# Varying a minibinder against a nuclear transport factor 2 family protein

A tryptophan on a beta strand marks the binding site of this target, a nuclear transport factor 2 family protein from Pseudomonadota. All structures and outcomes here come from computation, with nothing measured by experiment.

Target sequence: MSGIKGAPTFCAYRTRKPPMSADSAQACTAVFTAALIRRDIEGALALLTDDVVFFYSNGTAVVGKEAFAALMTASWKVVADYSYSTLDQAWVSETEDAAAAIYSFAWSGRVGEAEVGGGGRGTRVFRKTPGAGWRIAHEHLSTGQWRP

Starting minibinder, 71 residues: MKELTVPVEVEDGTIILTITITEDENGEPVWDVIATPEDFDPISDDDKLEARGLLQVMFPGWFPNKITFLQ

Modelled complex:
Amino acid sequence: MSGIKGAPTFCAYRTRKPPMSADSAQACTAVFTAALIRRDIEGALALLTDDVVFFYSNGTAVVGKEAFAALMTASWKVVADYSYSTLDQAWVSETEDAAAAIYSFAWSGRVGEAEVGGGGRGTRVFRKTPGAGWRIAHEHLSTGQWRP
Amino acid sequence: MKELTVPVEVEDGTIILTITITEDENGEPVWDVIATPEDFDPISDDDKLEARGLLQVMFPGWFPNKITFLQ
């Protein structure tokens, strides 16, 4: 006896098995970015690994959540009306417990009455930590072909 | 040419950052920073490191990093 079997369907995109944990690297980067835009420092820090390292375009590095939080909160006292977006994000690697994305970014804001803005490009590296989900372990920013 | 004056708080006090944005010969922006302590002297190495970090998080993607600390 042959049961009725559907013919193979064309599918341009295959459904993946759901992860054992809920979060993804895409959710991690989106939530982190949203937290920074709304100045939710606690929300942003929750999405960083304890050993996170940031490399910045001017050759400086910031190591760890405490240093990052101190710098970010101080910057918010200076720059008002902050706006930030990423463009052309692409995942260069994604596995069960590690991922990396590259992107361009643009930002704008105000210092006193002066309008300021800029952009660049970046790489974010993610790890999935048992019990804690996906977090950013590294971000590397450089100048790029930002075209306002 | 743009010029900004940005006060920032570091460990030892207030530093006034005077930021000038010009262009190099290729039309690329150049950020030149003069950092002047408001009420203290000298600016410590830790204060300088703090000010450099603040500039980068305030103005992501900024390059080159040229900053002059005045006494």
């Amino acid at each position: 006896m042959s049961g009725i079997k559907g013919a193979p369907t064309f599918c341009a995109y295959r459904t993946r098995k759901p992860p054992m944990s809920a979060d993804s690297a895409q959710a991690c980067t989106a939530v982190f970015t949203a937290a920074l835009i709304r100045r939710d420092i606690e929300g942003a820090l929750a999405l960083l690994t304890d050993d996170v390292v940031f490399f910045y375009s001017n050759g400086t590095a910031v190591v760890g959540k405490e240093a990052f939080a101190a710098l970010m909160t101080a910057s918010w006292k200076v720059v008002a009306d902050y706006s930030y977006s990423t463009l052309d994000q692409a995942w260069v690697s994604e596995t069960e417990d590690a991922a990396a994305a590259i992107y361009s970014f643009a930002w704008s804001g105000r210092v006193g009455e002066a309008e300021v803005g800029g952009g660049g490009r970046g790489t974010r590296v993610f790890r999935k930590t048992p019990g804690a989900g996906w977090r950013i372990a590294h971000e590397h920013l450089s100048t790029g072909q930002w075209r306002p | 040419m743009k010029e900004l004056t940005v006060p920032v708080e570091v460990e030892d006090g207030t530093i006034i950052l005077t930021i000038t944005i010009t262009e190099d010969e290729n039309g690329e922006p150049v950020w030149d920073v003069i950092a002047t302590p408001e009420d203290f002297d000298p600016i410590s190495d830790d204060d300088k490191l703090e000010a450099r970090g603040l500039l980068q998080v305030m103005f992501p993607g900024w390059f080159p990093n040229k900053i002059t600390f005045l006494q």

The binder's helix lies against a target helix spanning L71 to V78 and also reaches target Y56, N58 and T60. The loop that follows meets target F105, W107 and V111. Each candidate makes one substitution in the working design, the best sequence so far.

## Candidate 1

Q: What does F59K do in the binder's loop?

A: It is predicted to diminish binding. Phenylalanine rests against target W107 and V111, whereas the lysine variant cannot be placed reliably. A charged group probably suits this nonpolar patch poorly, and F59 stays.

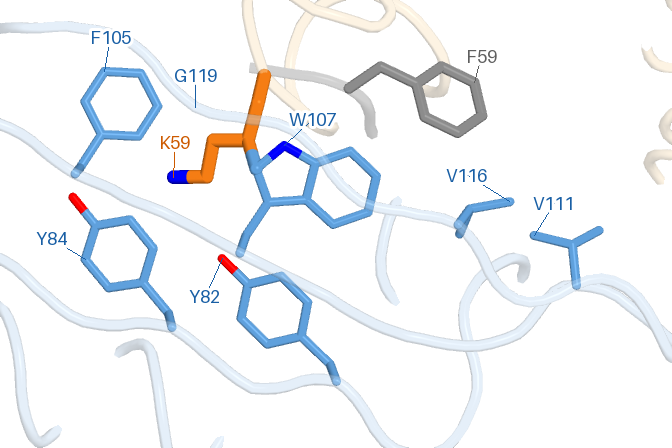
F59K, with the old side chain gray, the new one orange, and target residues including W107 and V111 blue. Dashes in these pictures mark polar contacts in a single prediction; a bond that most other predictions lack is treated as absent in the text.

## Candidate 2

Q: How does G53L, in the binder's helix, fare?

A: Computed binding goes up. Glycine only grazes target L71, while leucine reaches target Y56, T60, V62 and L71, apparently filling vacant space with nonpolar surface. Binder V57 also gains contact with target S75. G53L enters the working design.

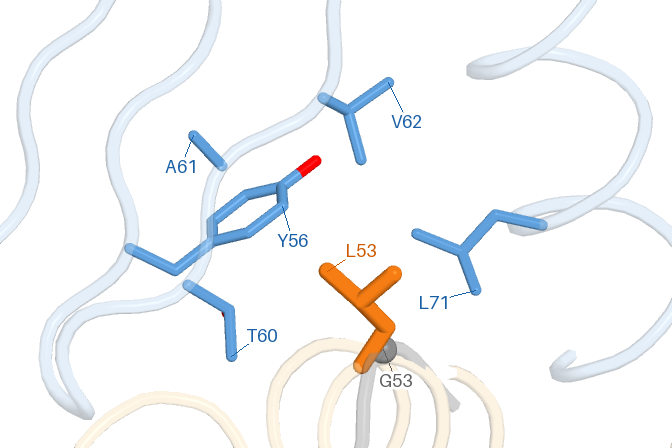
G53L beside target Y56, T60, V62 and L71.

## Candidate 3

Q: What follows from W62A in the binder's loop?

A: Predicted affinity increases, and W62A is kept. Tryptophan lies against target W107 and V116 and hydrogen-bonds to the backbone of target G117. Alanine makes no lasting contact, and binder Q56 loses touch with target S57. These losses do not explain the gain, though the bulky ring may be awkward to accommodate.

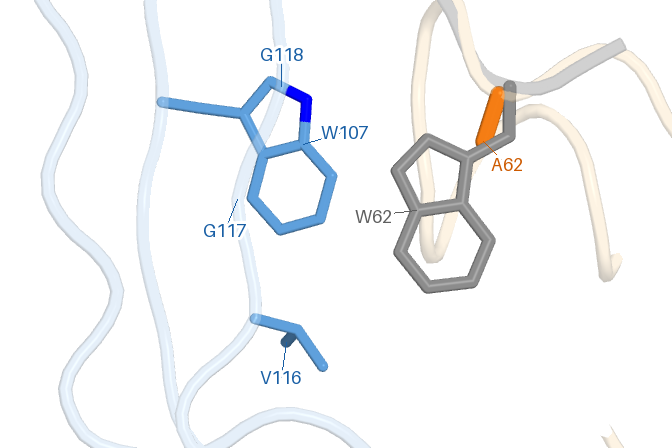
W62A with target W107, V116 and G117.

## Candidate 4

Q: How does the binder's loop respond to P60W?

A: The modelled interaction gets much weaker. Proline nestles against target F105 and W107, and its backbone hydrogen-bonds to W107. The variant has no dependable bound structure, so a need for proline's compact, rigid ring is only an inference.

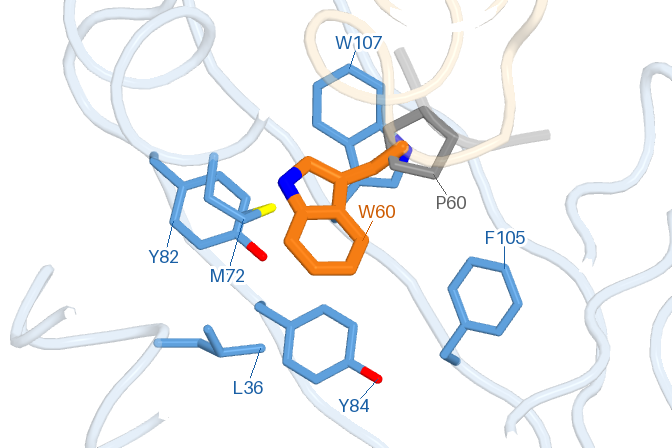
P60W among target Y82, Y84, F105 and W107.

## Candidate 5

Q: What is the effect of L4K on the binder's first strand?

A: It is predicted to impair binding severely. Leucine brushes target V111, A114 and V116, while lysine leans on V111. Binder Q56 gains a hydrogen bond to the backbone of target N58, but binder K2 loses its own to the backbone of target E115. That loss, or charge beside nonpolar residues, may be responsible. L4 remains.

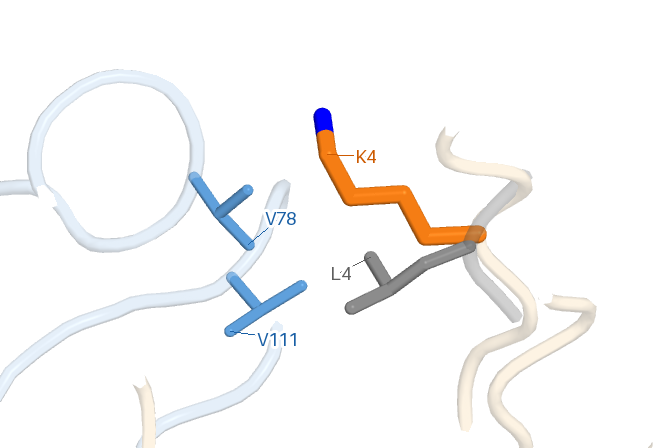
L4K near target V78 and V111, with the old binder overlaid on the new pose.

## Candidate 6

Q: What happens with P60L in the binder's loop?

A: Computed binding goes down sharply. No trustworthy pose emerges to show what replaces proline's contacts with target F105 and W107. Leucine is also nonpolar, which suggests that proline offers something more, such as its shape or its restraint on the backbone.

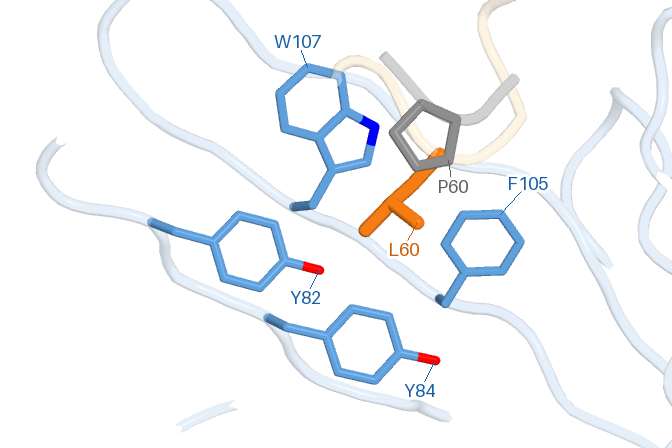
P60L with target Y82, Y84, F105 and W107.

## Candidate 7

Q: How does the loop substitution F59I compare with the working design?

A: Predicted affinity decreases greatly. Binder F59 here touches target V79, W107 and V111, and the variant's placement is uncertain. Isoleucine branches close to the backbone and probably cannot reproduce the reach of a flat ring.

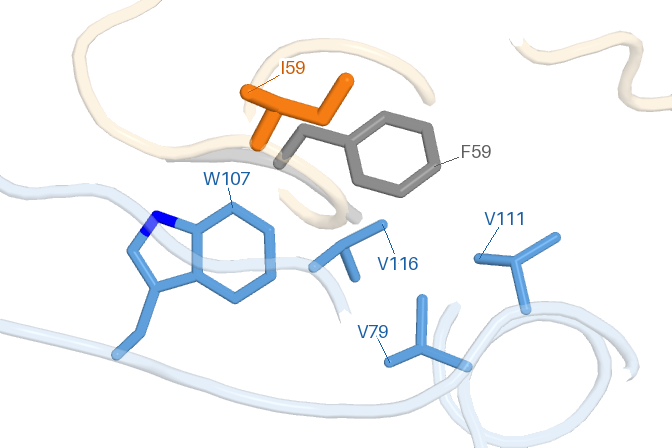
F59I beside target V79, W107 and V111.

## Candidate 8

Q: What about F59Y at the same position?

A: It is predicted to diminish binding greatly. Tyrosine still meets target W107 and V111 but trades target V79 for V116. Its only addition is a hydroxyl, which may shift the ring or be costly to bury among valines. F59 is retained.

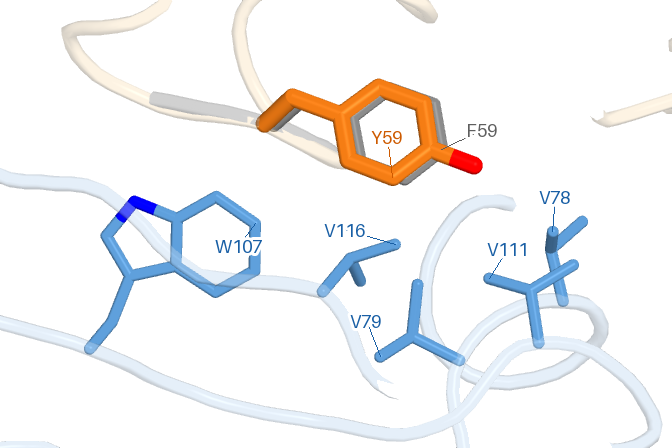
F59Y with target V79, W107, V111 and V116.

## Candidate 9

Q: What does L4I do on the binder's first strand?

A: Computed binding is essentially unchanged. Isoleucine settles against target V111, replacing leucine's light contacts with target V111, A114 and V116. This edge of the site seems to accept either aliphatic shape, and the working design keeps L4.

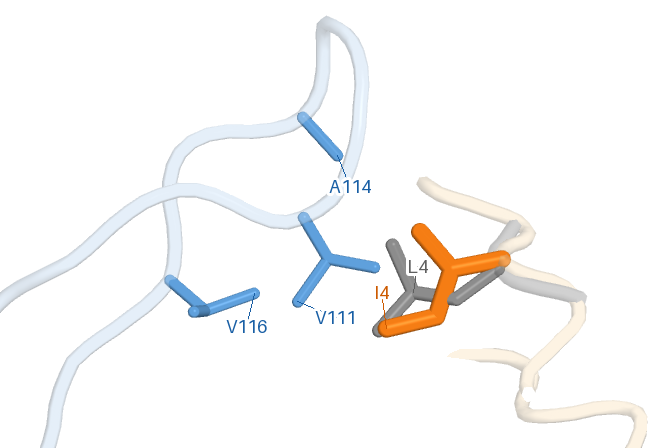
L4I near target V111, A114 and V116.

## Candidate 10

Q: What comes of Q56G in the binder's helix?

A: It is predicted to boost binding and is carried forward. Glutamine presses on target Y56 and N58, whereas glycine only skims these and target T60. Binder L53 loses contact with target Y56, as does binder V57 with target S75, but the backbone of binder G61 gains a hydrogen bond to target S57. Removing the side chain may let the loop seat better.

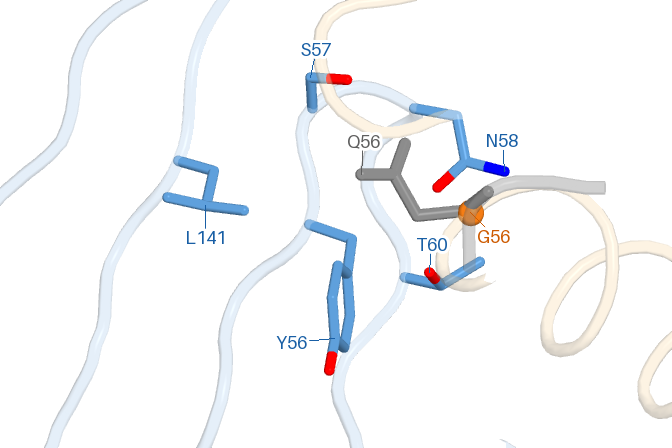
Q56G with target Y56, S57, N58 and T60.

## Candidate 11

Q: How does P60K fare in the binder's loop?

A: Predicted affinity decreases steeply. Lysine reaches target Y82, Y84, F105 and L141 but gives up proline's packing and backbone hydrogen bond with target W107. Added contacts from binder L4 to target V111 and binder M58 to target V79 do not compensate. As with tryptophan and leucine, losing proline's geometry is a plausible cause.

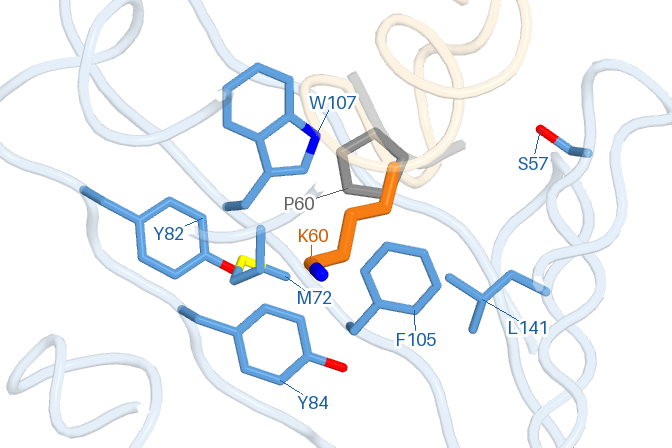
P60K among target Y82, Y84, F105, W107 and L141.

## Candidate 12

Q: What is the result of M58F at the end of the binder's helix?

A: The modelled interaction gets far weaker. Phenylalanine keeps methionine's contacts with target S75 and V78 and adds target A74, while binder L4 gains target V111. The contacts alone do not account for the drop. Flexible methionine, which stays, may fit the target helix better than a rigid ring does.

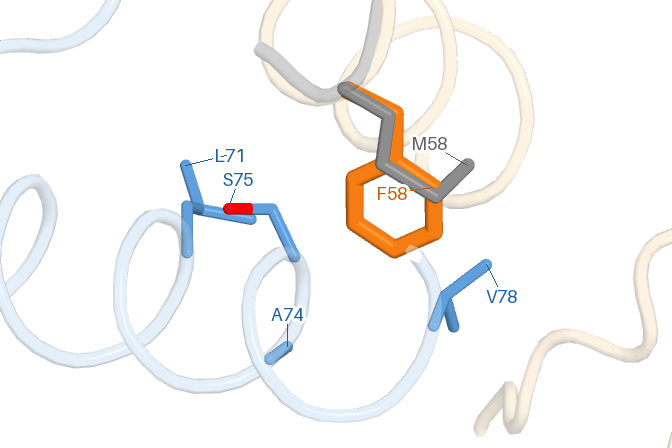
M58F beside target A74, S75 and V78.

## Candidate 13

Q: What does F59L do in the binder's loop?

A: Computed binding goes down. Leucine holds on to target W107 but loses V111. Binder L4 shifts from target V116 to V111, and binder L54 from target L71 to A74 and S75. Phenylalanine seems better shaped to span this patch, and it remains.

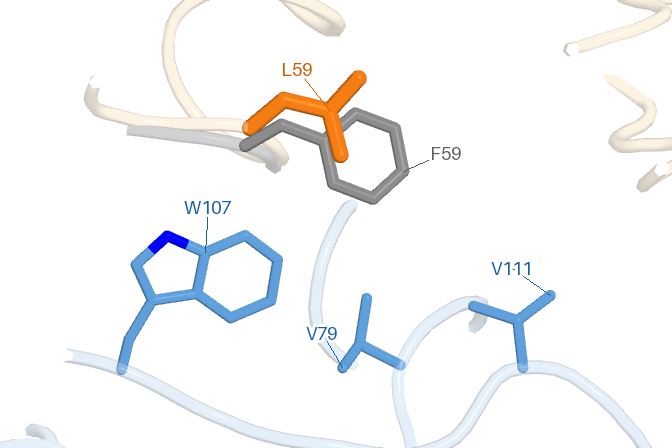
F59L with target V79, W107 and V111.

## Candidate 14

Q: How does V6I, on the binder's first strand, compare?

A: Predicted affinity holds about level. Both residues touch target V78, and the longer isoleucine also reaches target V111. The extra contact brings no clear benefit, so V6 stays.

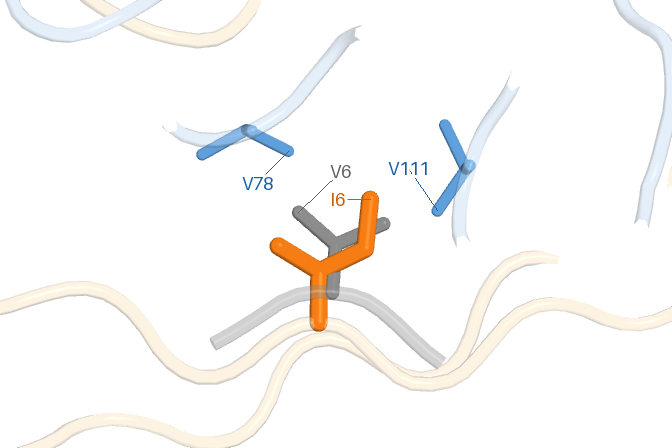
V6I near target V78 and V111.

## Candidate 15

Q: What follows from V57G in the binder's helix?

A: It is predicted to impair binding heavily. Valine sits against target Y56, L71 and M72, while glycine hardly reaches target Y56, L71 and S75. Binder L54 also loses target L71, although binder L4 and L53 gain target V111 and V62, respectively. Removing valine probably leaves a hydrophobic gap and may loosen the helix.

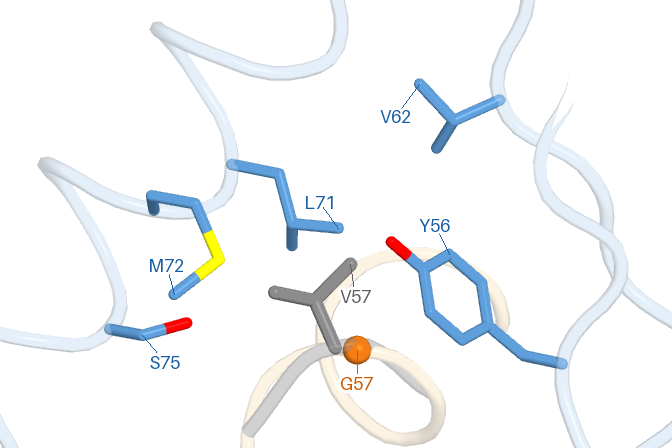
V57G beside target Y56, L71, M72 and S75.

## Candidate 16

Q: What happens with G61Q in the binder's loop?

A: Computed binding goes down a long way. Glycine's backbone hydrogen-bonds to target S57, and the variant yields no reliable pose. A side chain may not fit here, or the loop may need backbone angles that glycine adopts most easily. G61 is kept.

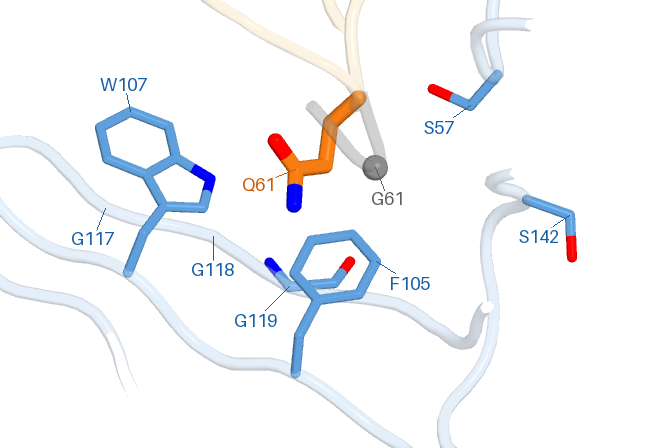
G61Q overlaid on the earlier design's pose, near target S57, F105, W107 and S142.

## Candidate 17

Q: What is the effect of A62V in the binder's loop?

A: The modelled interaction gets stronger, and A62V joins the working design. Both residues hydrogen-bond through their backbone to target S57. The new contacts lie elsewhere, with binder W31 meeting target V116 and binder M58 meeting target V79. Valine may steady the loop better than alanine while avoiding tryptophan's bulk.

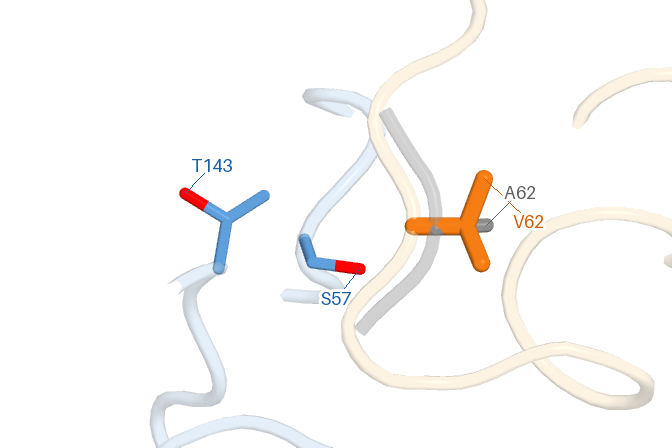
A62V with target S57 and T143.

## Candidate 18

Q: How does the binder's loop respond to F63R?

A: Predicted affinity stays about the same. Phenylalanine rests on target N58, while arginine only brushes target S57, N58 and T143, and binder V62 loses its backbone hydrogen bond to target S57. The contacts leave unclear why this costs so little, though the polar surroundings may tolerate arginine. F63 stays.

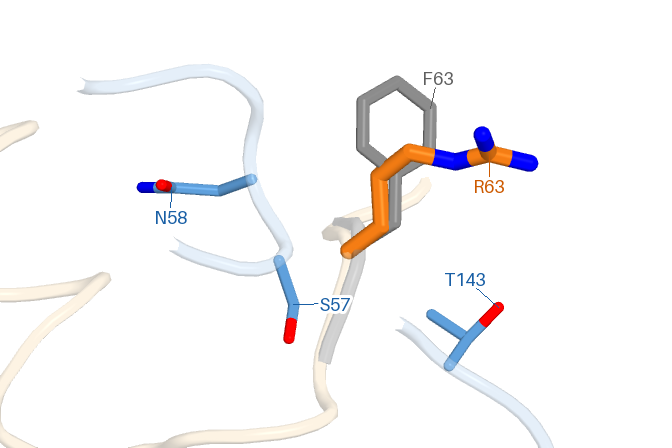
F63R near target S57, N58 and T143.

## What this target wants from a binder

The best design is candidate 17, which carries G53L, Q56G and W62V, the last by way of alanine. Its predicted binding is far stronger than that of the start, and its interface is modelled with confidence.

Final sequence: MKELTVPVEVEDGTIILTITITEDENGEPVWDVIATPEDFDPISDDDKLEARLLLGVMFPGVFPNKITFLQ

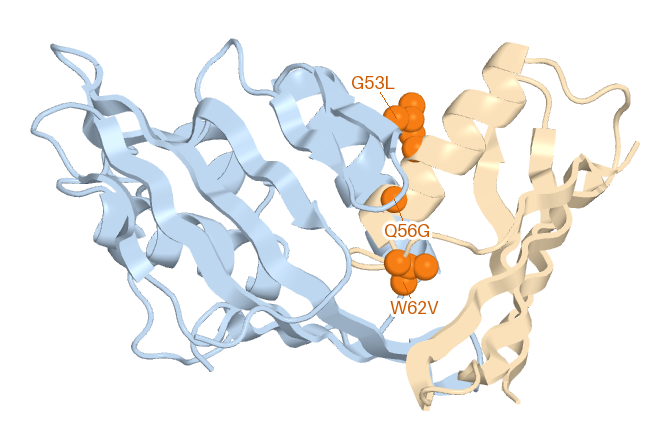
The final complex, with the target pale blue, the binder pale orange, and side chains that differ from the start as orange spheres.

On the binder's helix, the predictions favor leucine at 53 against target T60 and L71, valine at 57 against target Y56, L71 and M72, and flexible methionine at 58 along target S75, V78 and V79. Glycine is preferred to glutamine at 56.

In the binder's loop, they favor phenylalanine at 59 and proline at 60, both against target W107. Glycine at 61 and a compact valine at 62 follow, each hydrogen-bonding through its backbone to target S57. The margins are more tolerant, accepting isoleucine at 4 or 6 and arginine at 63.

The predictions argue against lysine at 4, glycine at 57, phenylalanine at 58, glutamine at 61 and tryptophan at 62. They also disfavor every tested replacement of binder F59 or P60, even one as conservative as F59Y.